Designing a minibinder for the single-stranded DNA-binding protein of Moraxella bovoculi

The starting design was a 74-residue minibinder, with three helices followed by a short strand and an acidic tail, modelled against the single-stranded DNA-binding protein of Moraxella bovoculi.

Target sequence: MINSIILVGRLGQDPELYSFKNGSFITKFSVATSRYWNDRYTGARIQETEWHHIVANHILAKIAFQDFKKGDLVYIEGSLHYKKYRNQQNVEMYYTEIQAKQIYSL

Starting design: HSIEELVEAVIRSFEELLKKVKDPAMKKLIKVLLKILRRNPDKAEVFRPIAQRLIERAGNDTIVIVDDEEDEDQ

The binder's second and third helices lay across a target sheet. Leu29, Leu33 and Ile36 covered the target's Ile6, Tyr75 and Leu73, while Val46, Pro49 and Ile50 gathered around its Tyr104. The binder's Lys43 and Phe47 met the target's Leu106, and Arg53 and Arg57 formed salt bridges with its Glu77. Binder residues 63 to 66 ran alongside the target's Ser4 to Val8, paired through backbone hydrogen bonds, and the tail began near the target's Thr33 and Ser34.

All structures and changes in binding described here came from prediction, not experiment. Each design made one or more swaps in the binder and was compared with the working design, the best up to that point.

Design 1. Lys43→Met was expected to reduce affinity. Lys43, in the loop between the second and third helices, had rested against the target's Leu106 and donated a hydrogen bond to its backbone. Methionine has similar reach but no amino group, so losing that bond was a plausible cause, although the variant could not be placed reliably. Lysine stayed.

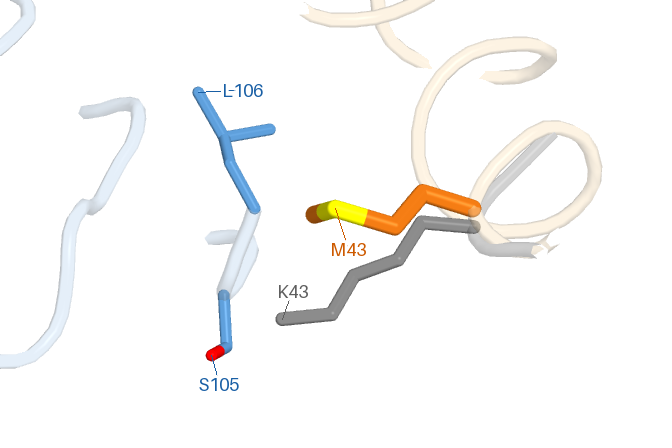
Lys43→Met laid onto the earlier pose near the target's Ser105 and Leu106, with the old side chain gray, the new one orange and target residues blue. Each close-up shows one of several predicted models, with close polar atoms joined by dashes; the description keeps to bonds found in a majority of the models.

Design 2. Thr62→Val/Glu70→Pro scored level with the working design. Just before the binder's strand, Thr62 had lain against the target's Ser4 and Ile6; in a shifted pose, valine met Ile2 instead. In the tail, Glu70 had only grazed the target's Tyr36, and proline found no lasting partner. The binder's Ile65 also lost its backbone bond to Ile6. Neither swap was kept.

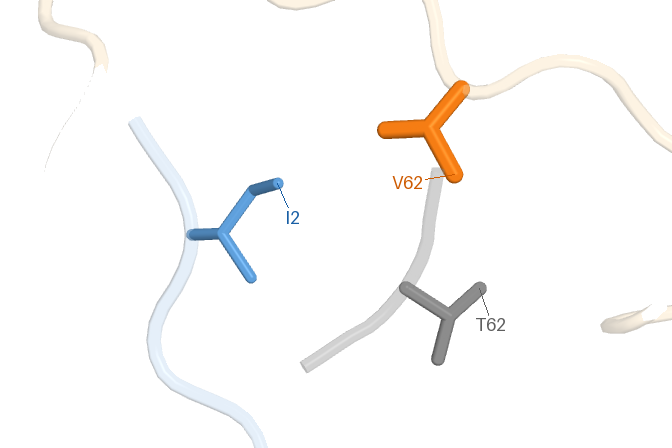
Thr62→Val near the target's Ile2, with the old binder laid onto the new pose.

Design 3. Asp67→Asn left predicted affinity essentially unchanged. At the start of the tail, aspartate had touched the target's Thr33 and hydrogen-bonded to the backbone of Ser34. The pose moved and the neutral amide held neither contact, suggesting that they had contributed little in this form. The swap was set aside.

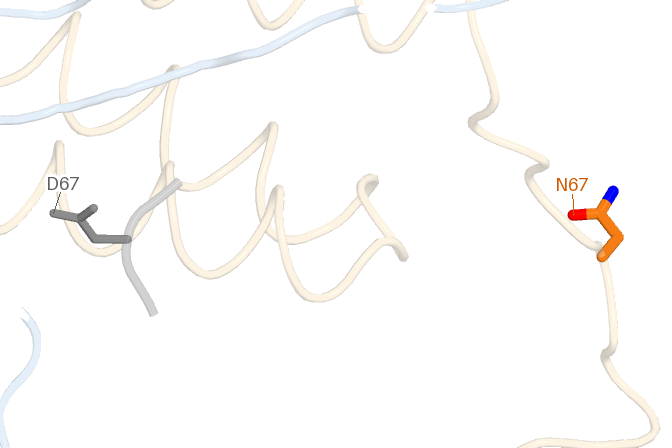
Asp67→Asn with the old binder laid onto the new pose and no target residue near enough to draw.

Design 4. Leu33→Lys/Ile63→Ser scored far below the working design. Leu33, in the second helix, had covered the target's Tyr75, while Ile63 had paired its backbone with Ser4 and Ile6 and leaned on Ile5. No dependable pose emerged. A charge on a nonpolar face and a small polar residue in the strand could each have hurt, and their shares could not be separated. Both were dropped.

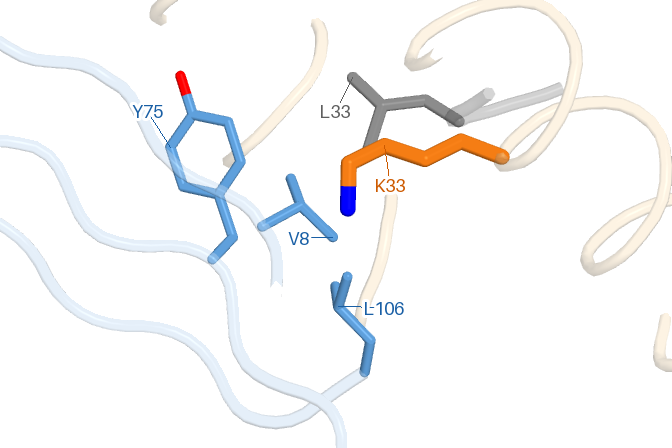
Leu33→Lys laid onto the earlier pose, among the target's Val8, Tyr75 and Leu106.

Design 5. Leu33→Val/Ile65→Ala was expected to reduce affinity. These swaps stayed nonpolar but shortened two interface side chains: Leu33 over the target's Tyr75, and Ile65, which had fitted against Leu7 and His52 while its backbone bonded to Ile6 and Val8. The variant's placement was uncertain, but the result suggested that size mattered at one or both sites. Neither swap was retained.

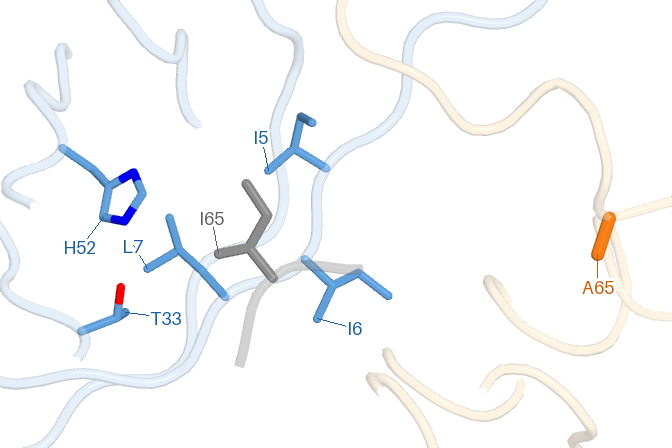
Ile65→Ala laid onto the earlier pose, beside the target's Ile5, Ile6, Leu7, Thr33 and His52.

Design 6. With Lys43→Phe, the design scored far below the working design. Like methionine, phenylalanine could not donate a side-chain hydrogen bond to the target's Leu106, and it added a rigid ring to the loop. Again there was no trustworthy pose to inspect. Taken together, the two replacements suggested that this site favored a flexible donor over a purely nonpolar group, and lysine remained.

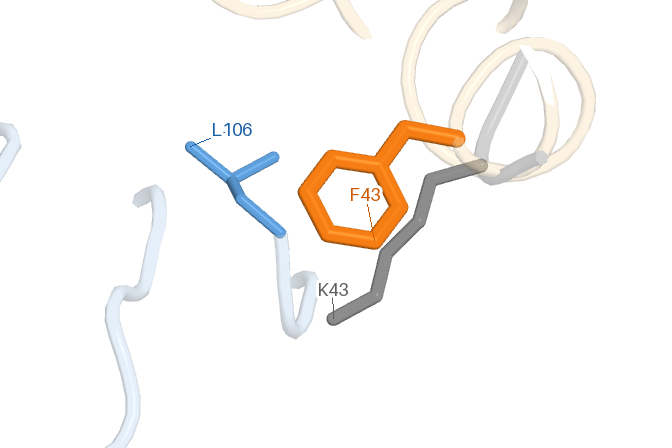
Lys43→Phe laid onto the earlier pose, next to the target's Leu106.

Design 7. Val7→Ala/Asp68→Glu made no appreciable difference to predicted affinity. Position 7, in the first helix, lay off the interface before and after. In the tail, Asp68 had shared a backbone hydrogen bond with the target's Ser34, which glutamate did not keep. That bond alone appeared dispensable at this stage, and the working design stood.

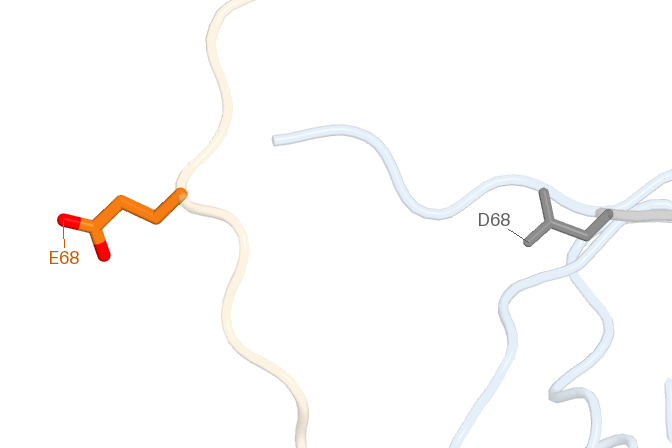
Asp68→Glu with the old binder laid onto the new pose and no target residue within drawing range.

Design 8. Val46→Tyr/Asp61→Tyr scored below the working design. Val46, in the third helix, had sat against the target's Tyr104, whereas the loop residue Asp61 had merely brushed Ile2. A large ring may have crowded the space that valine filled, but with two swaps and no reliable pose this remained conjecture. Both were discarded.

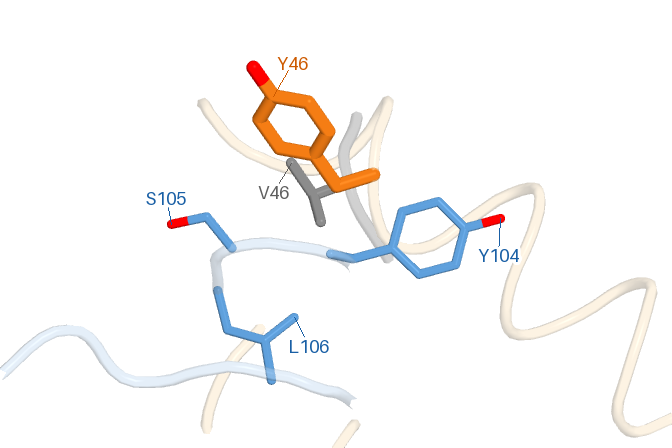
Val46→Tyr near the target's Tyr104, Ser105 and Leu106.

Design 9. Thr62→Val/Asp67→Thr was expected to enhance affinity. The new side chains did little directly: Val62 only skimmed the target's Ser4, and Thr67 exchanged aspartate's contacts for light ones with Val8, Thr33 and Ser34. The gains came farther along the binder's tail, where Glu69 formed a backbone bond with the target's Ser34, and Glu70 and Asp71 made salt bridges with its Arg45 and Arg35. Threonine favors an extended backbone and may have guided the tail into place, though neither swap was tested alone. This became the working design.

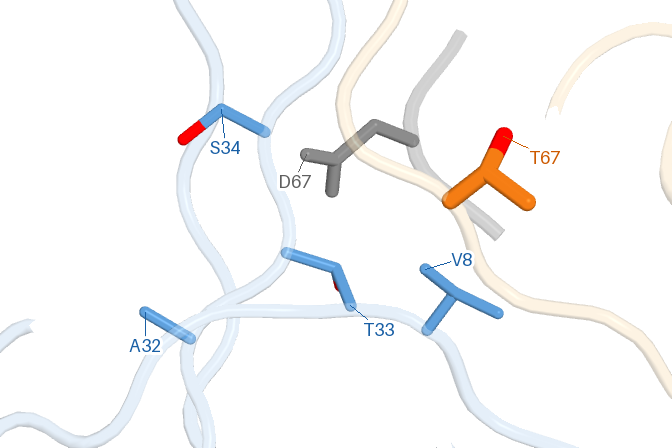
Asp67→Thr among the target's Val8, Ala32, Thr33 and Ser34.

Design 10. Leu33→Pro/Ile36→Ala was expected to reduce affinity sharply. These second-helix residues had covered the target's Tyr75 and Leu73, and their replacements made only glancing contact with Leu106. Proline probably distorted the helix, while alanine offered little surface. The tail also rearranged: Asp68 gained contacts, but Glu69 lost its backbone bonds to the target's Ser34 and Tyr36, and Glu70 its salt bridge. Neither swap was kept.

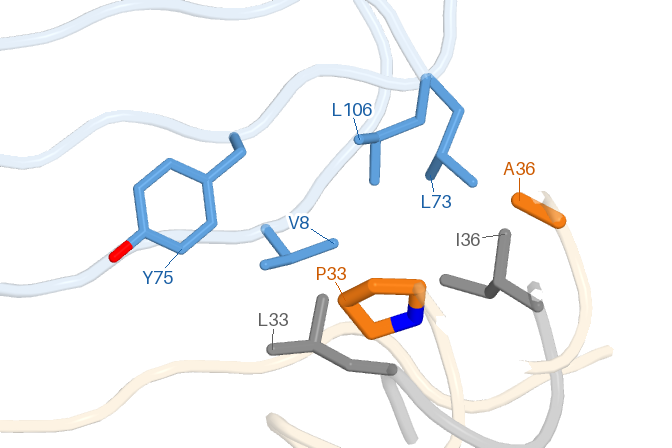
Leu33→Pro/Ile36→Ala facing the target's Val8, Leu73, Tyr75 and Leu106.

Design 11. Ile63→Leu scored on a par with the working design. In that design's model, Ile63 had only lightly touched the target's Ser4 and Ile6. Leucine formed backbone bonds to both and lay against Ile5, much as isoleucine had at the start. The strand seemed to accept either aliphatic shape, and isoleucine stayed.

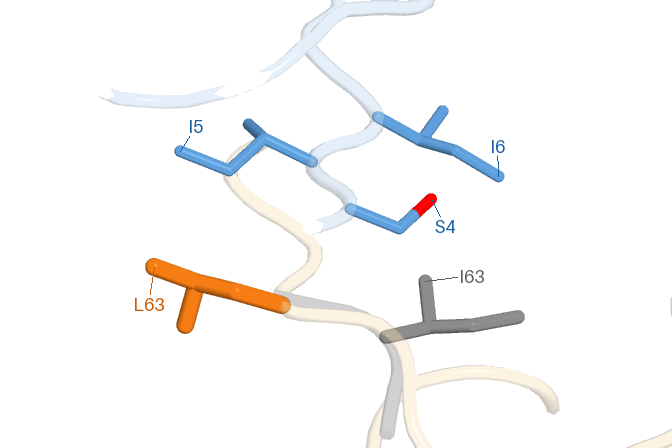
Ile63→Leu alongside the target's Ser4, Ile5 and Ile6.

Design 12. Val32→Phe/Asn40→Arg scored above the working design. Val32, in the second helix, had made no regular contact with the target, but the longer phenylalanine reached its Val8. Loop position 40 stayed off the interface as either residue. Added nonpolar burial by the ring was the likelier explanation, although an indirect effect of arginine could not be excluded. Both swaps entered the working design.

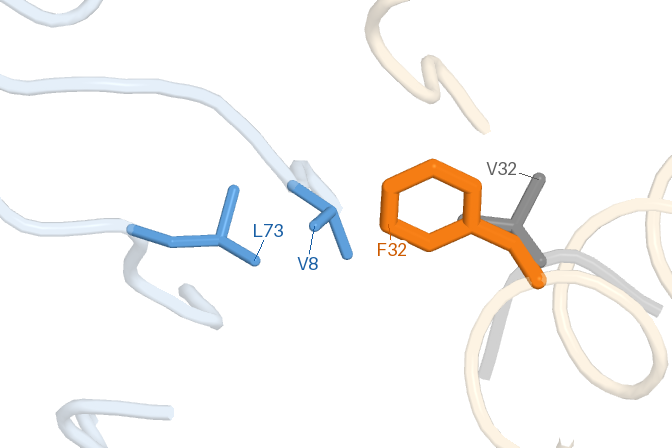
Val32→Phe near the target's Val8 and Leu73.

Design 13. Ile63→Tyr/Asp68→Asn was expected to reduce affinity substantially. Tyrosine kept the strand's backbone bonds to the target's Ser4 and Ile6 but lost the side-chain contact with Ile5. Asn68 only brushed Ser34 to Tyr36, where aspartate had made a backbone bond. Although the binder's Val64 gained contact with Ile6, Val62 left Ile5, Ile65 lost its bond to Val8, and Thr67 left Gly9. Since position 68 had tolerated a swap earlier, the bulky tyrosine was the stronger suspect, without proof. Both were dropped.

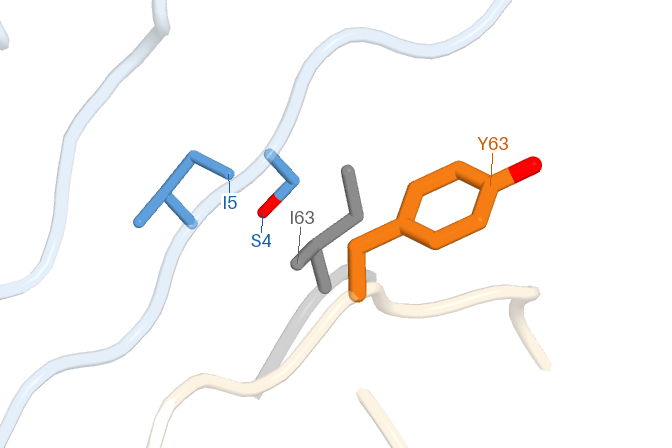
Ile63→Tyr beside the target's Ser4 and Ile5.

Design 14. Ile50→Leu/Gln74→Phe scored well below the working design, a large drop. In the third helix, leucine preserved isoleucine's contacts with the target's Tyr75 and Tyr104, and the binder's Leu54 and Arg57 gained packing nearby. At the tail's tip, however, Gln74 had rested on the target's Trp37 and bonded through its backbone to Asn38 and Arg40, and phenylalanine held none of this. Glu69's backbone bonds and Asp71's salt bridge also disappeared. The contacts pointed toward the tail as the cause, and neither swap was adopted.

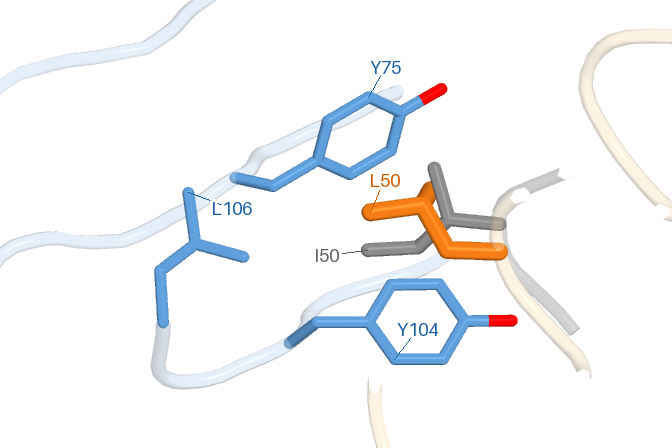
Ile50→Leu among the target's Tyr75, Tyr104 and Leu106.

Design 15. Asp73→His alone was expected to reduce affinity greatly. Near the tail's end, aspartate had nestled against the target's Asn38 and hydrogen-bonded to its backbone. Histidine made no stable contact, and backbone bonds were lost on either side, from Glu69 to the target's Ser34 and Tyr36 and from Gln74 to its Arg40. The short carboxylate seemed to pin a whole stretch of tail, and it was retained.

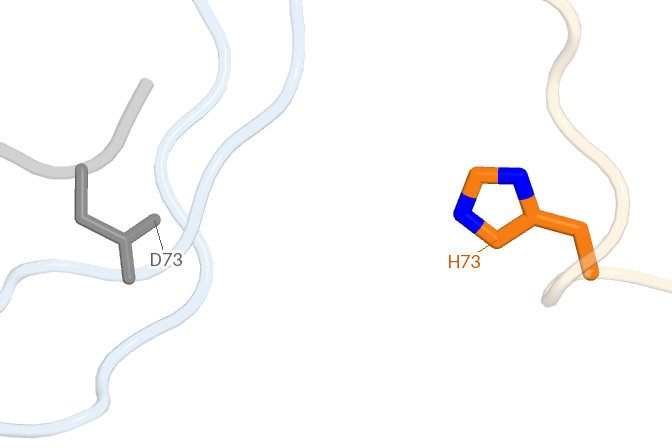
Asp73→His with the old binder laid onto the new pose and no target residue close enough to show.

Design 16. Asp73→Val/Gln74→Glu also scored far below the working design. Both tail residues lost their hold on the target's Trp37, Asn38 and Arg40. The binder's Asp71 picked up contact with Tyr36 but gave up its salt bridge to Arg35, and Glu69 again came unpaired. Valine cannot accept a side-chain hydrogen bond, and a carboxylate one position later apparently did not compensate. Both swaps were rejected.

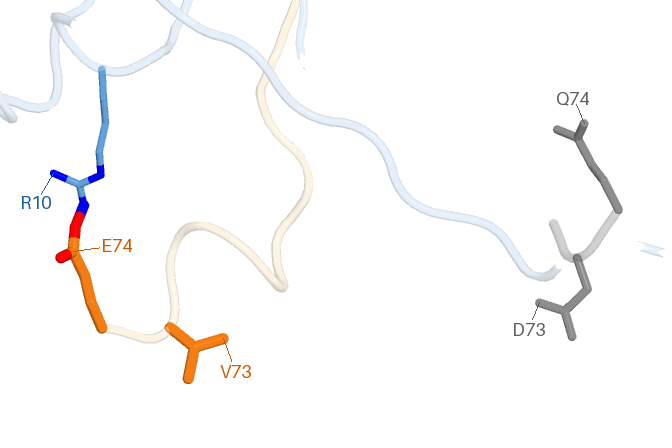
Asp73→Val/Gln74→Glu near the target's Arg10, with the old binder laid onto the new pose.

Design 17. Glu70→Leu/Glu72→Gln was expected to reduce affinity. Leucine exchanged the tail's salt bridge to the target's Arg45 for packing against Tyr36 and Arg45, while Gln72 lost a faint contact with Trp37. Asp68 gained contacts, but Thr67 left Val8 and Glu69 lost its backbone pairing. Glu70 had been replaceable in design 2, before its salt bridge formed, so its charge may have mattered only once the tail was seated. Both glutamates stayed.

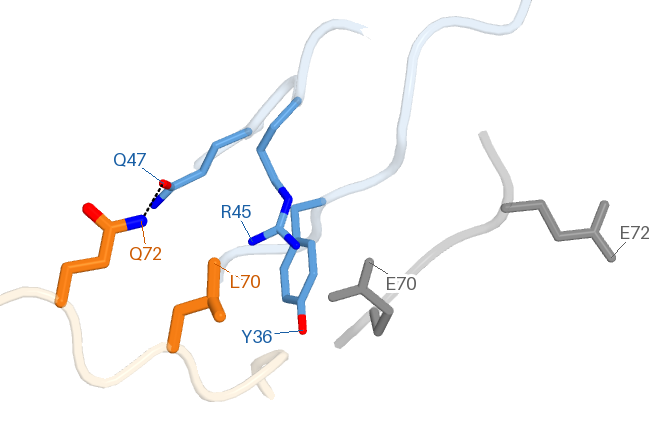
Glu70→Leu/Glu72→Gln near the target's Tyr36, Arg45 and Gln47, with the old binder laid onto the new pose.

Design 18. Pro49→Ile scored above the working design. Both residues lay against the target's Tyr104, but isoleucine offers more nonpolar surface and restores a backbone hydrogen-bond donor to the third helix. Either feature may have improved the fit. Nearby, the binder's Lys43 gained a hydrogen bond to the backbone of the target's Ser105. The swap was kept.

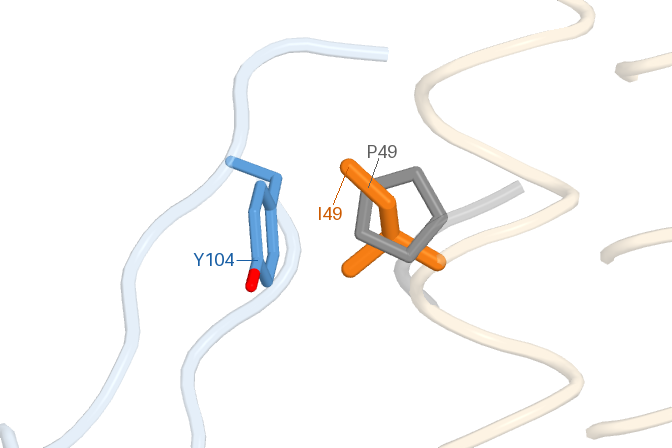
Pro49→Ile beside the target's Tyr104.

Design 18 was the best overall, carrying Val32→Phe/Asn40→Arg/Pro49→Ile/Thr62→Val/Asp67→Thr. It scored far above the starting design, and its interface was predicted with confidence.

Final design: HSIEELVEAVIRSFEELLKKVKDPAMKKLIKFLLKILRRRPDKAEVFRIIAQRLIERAGNDVIVIVTDEEDEDQ

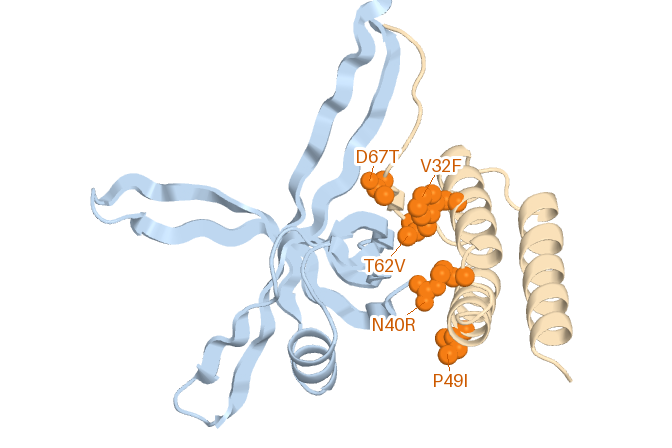
The whole final complex, with the target pale blue, the binder pale orange and side chains that differ from the start as orange spheres.

On the target's sheet, the predictions favored full nonpolar coverage: binder Phe32 and Ile36 over Val8 and Leu73, and Val46, Ile49 and Ile50 around Tyr104. They favored keeping Leu33, though it was never changed alone, and a lysine at 43 to reach the backbone at the target's end. Arg53 and Arg57 paired with the target's Glu77 but went untested. Along the target's Ser4 to Val8, the preferred partner was a strand with sizeable aliphatic residues at 63 and 65, flanked by Val62 and Thr67.

The predictions also favored an extended acidic tail paired with the target's Ser34 to Arg40, with binder Glu70 and Asp71 meeting Arg45 and Arg35, and Asp73 and Gln74 securing the tip. They disfavored nonpolar residues at 43 and replacement of Asp73. On the weaker evidence of paired swaps, they also argued against tyrosine at 46 or 63, charge or proline at 33, smaller side chains on the nonpolar face, and changes that loosened the tail's backbone pairing.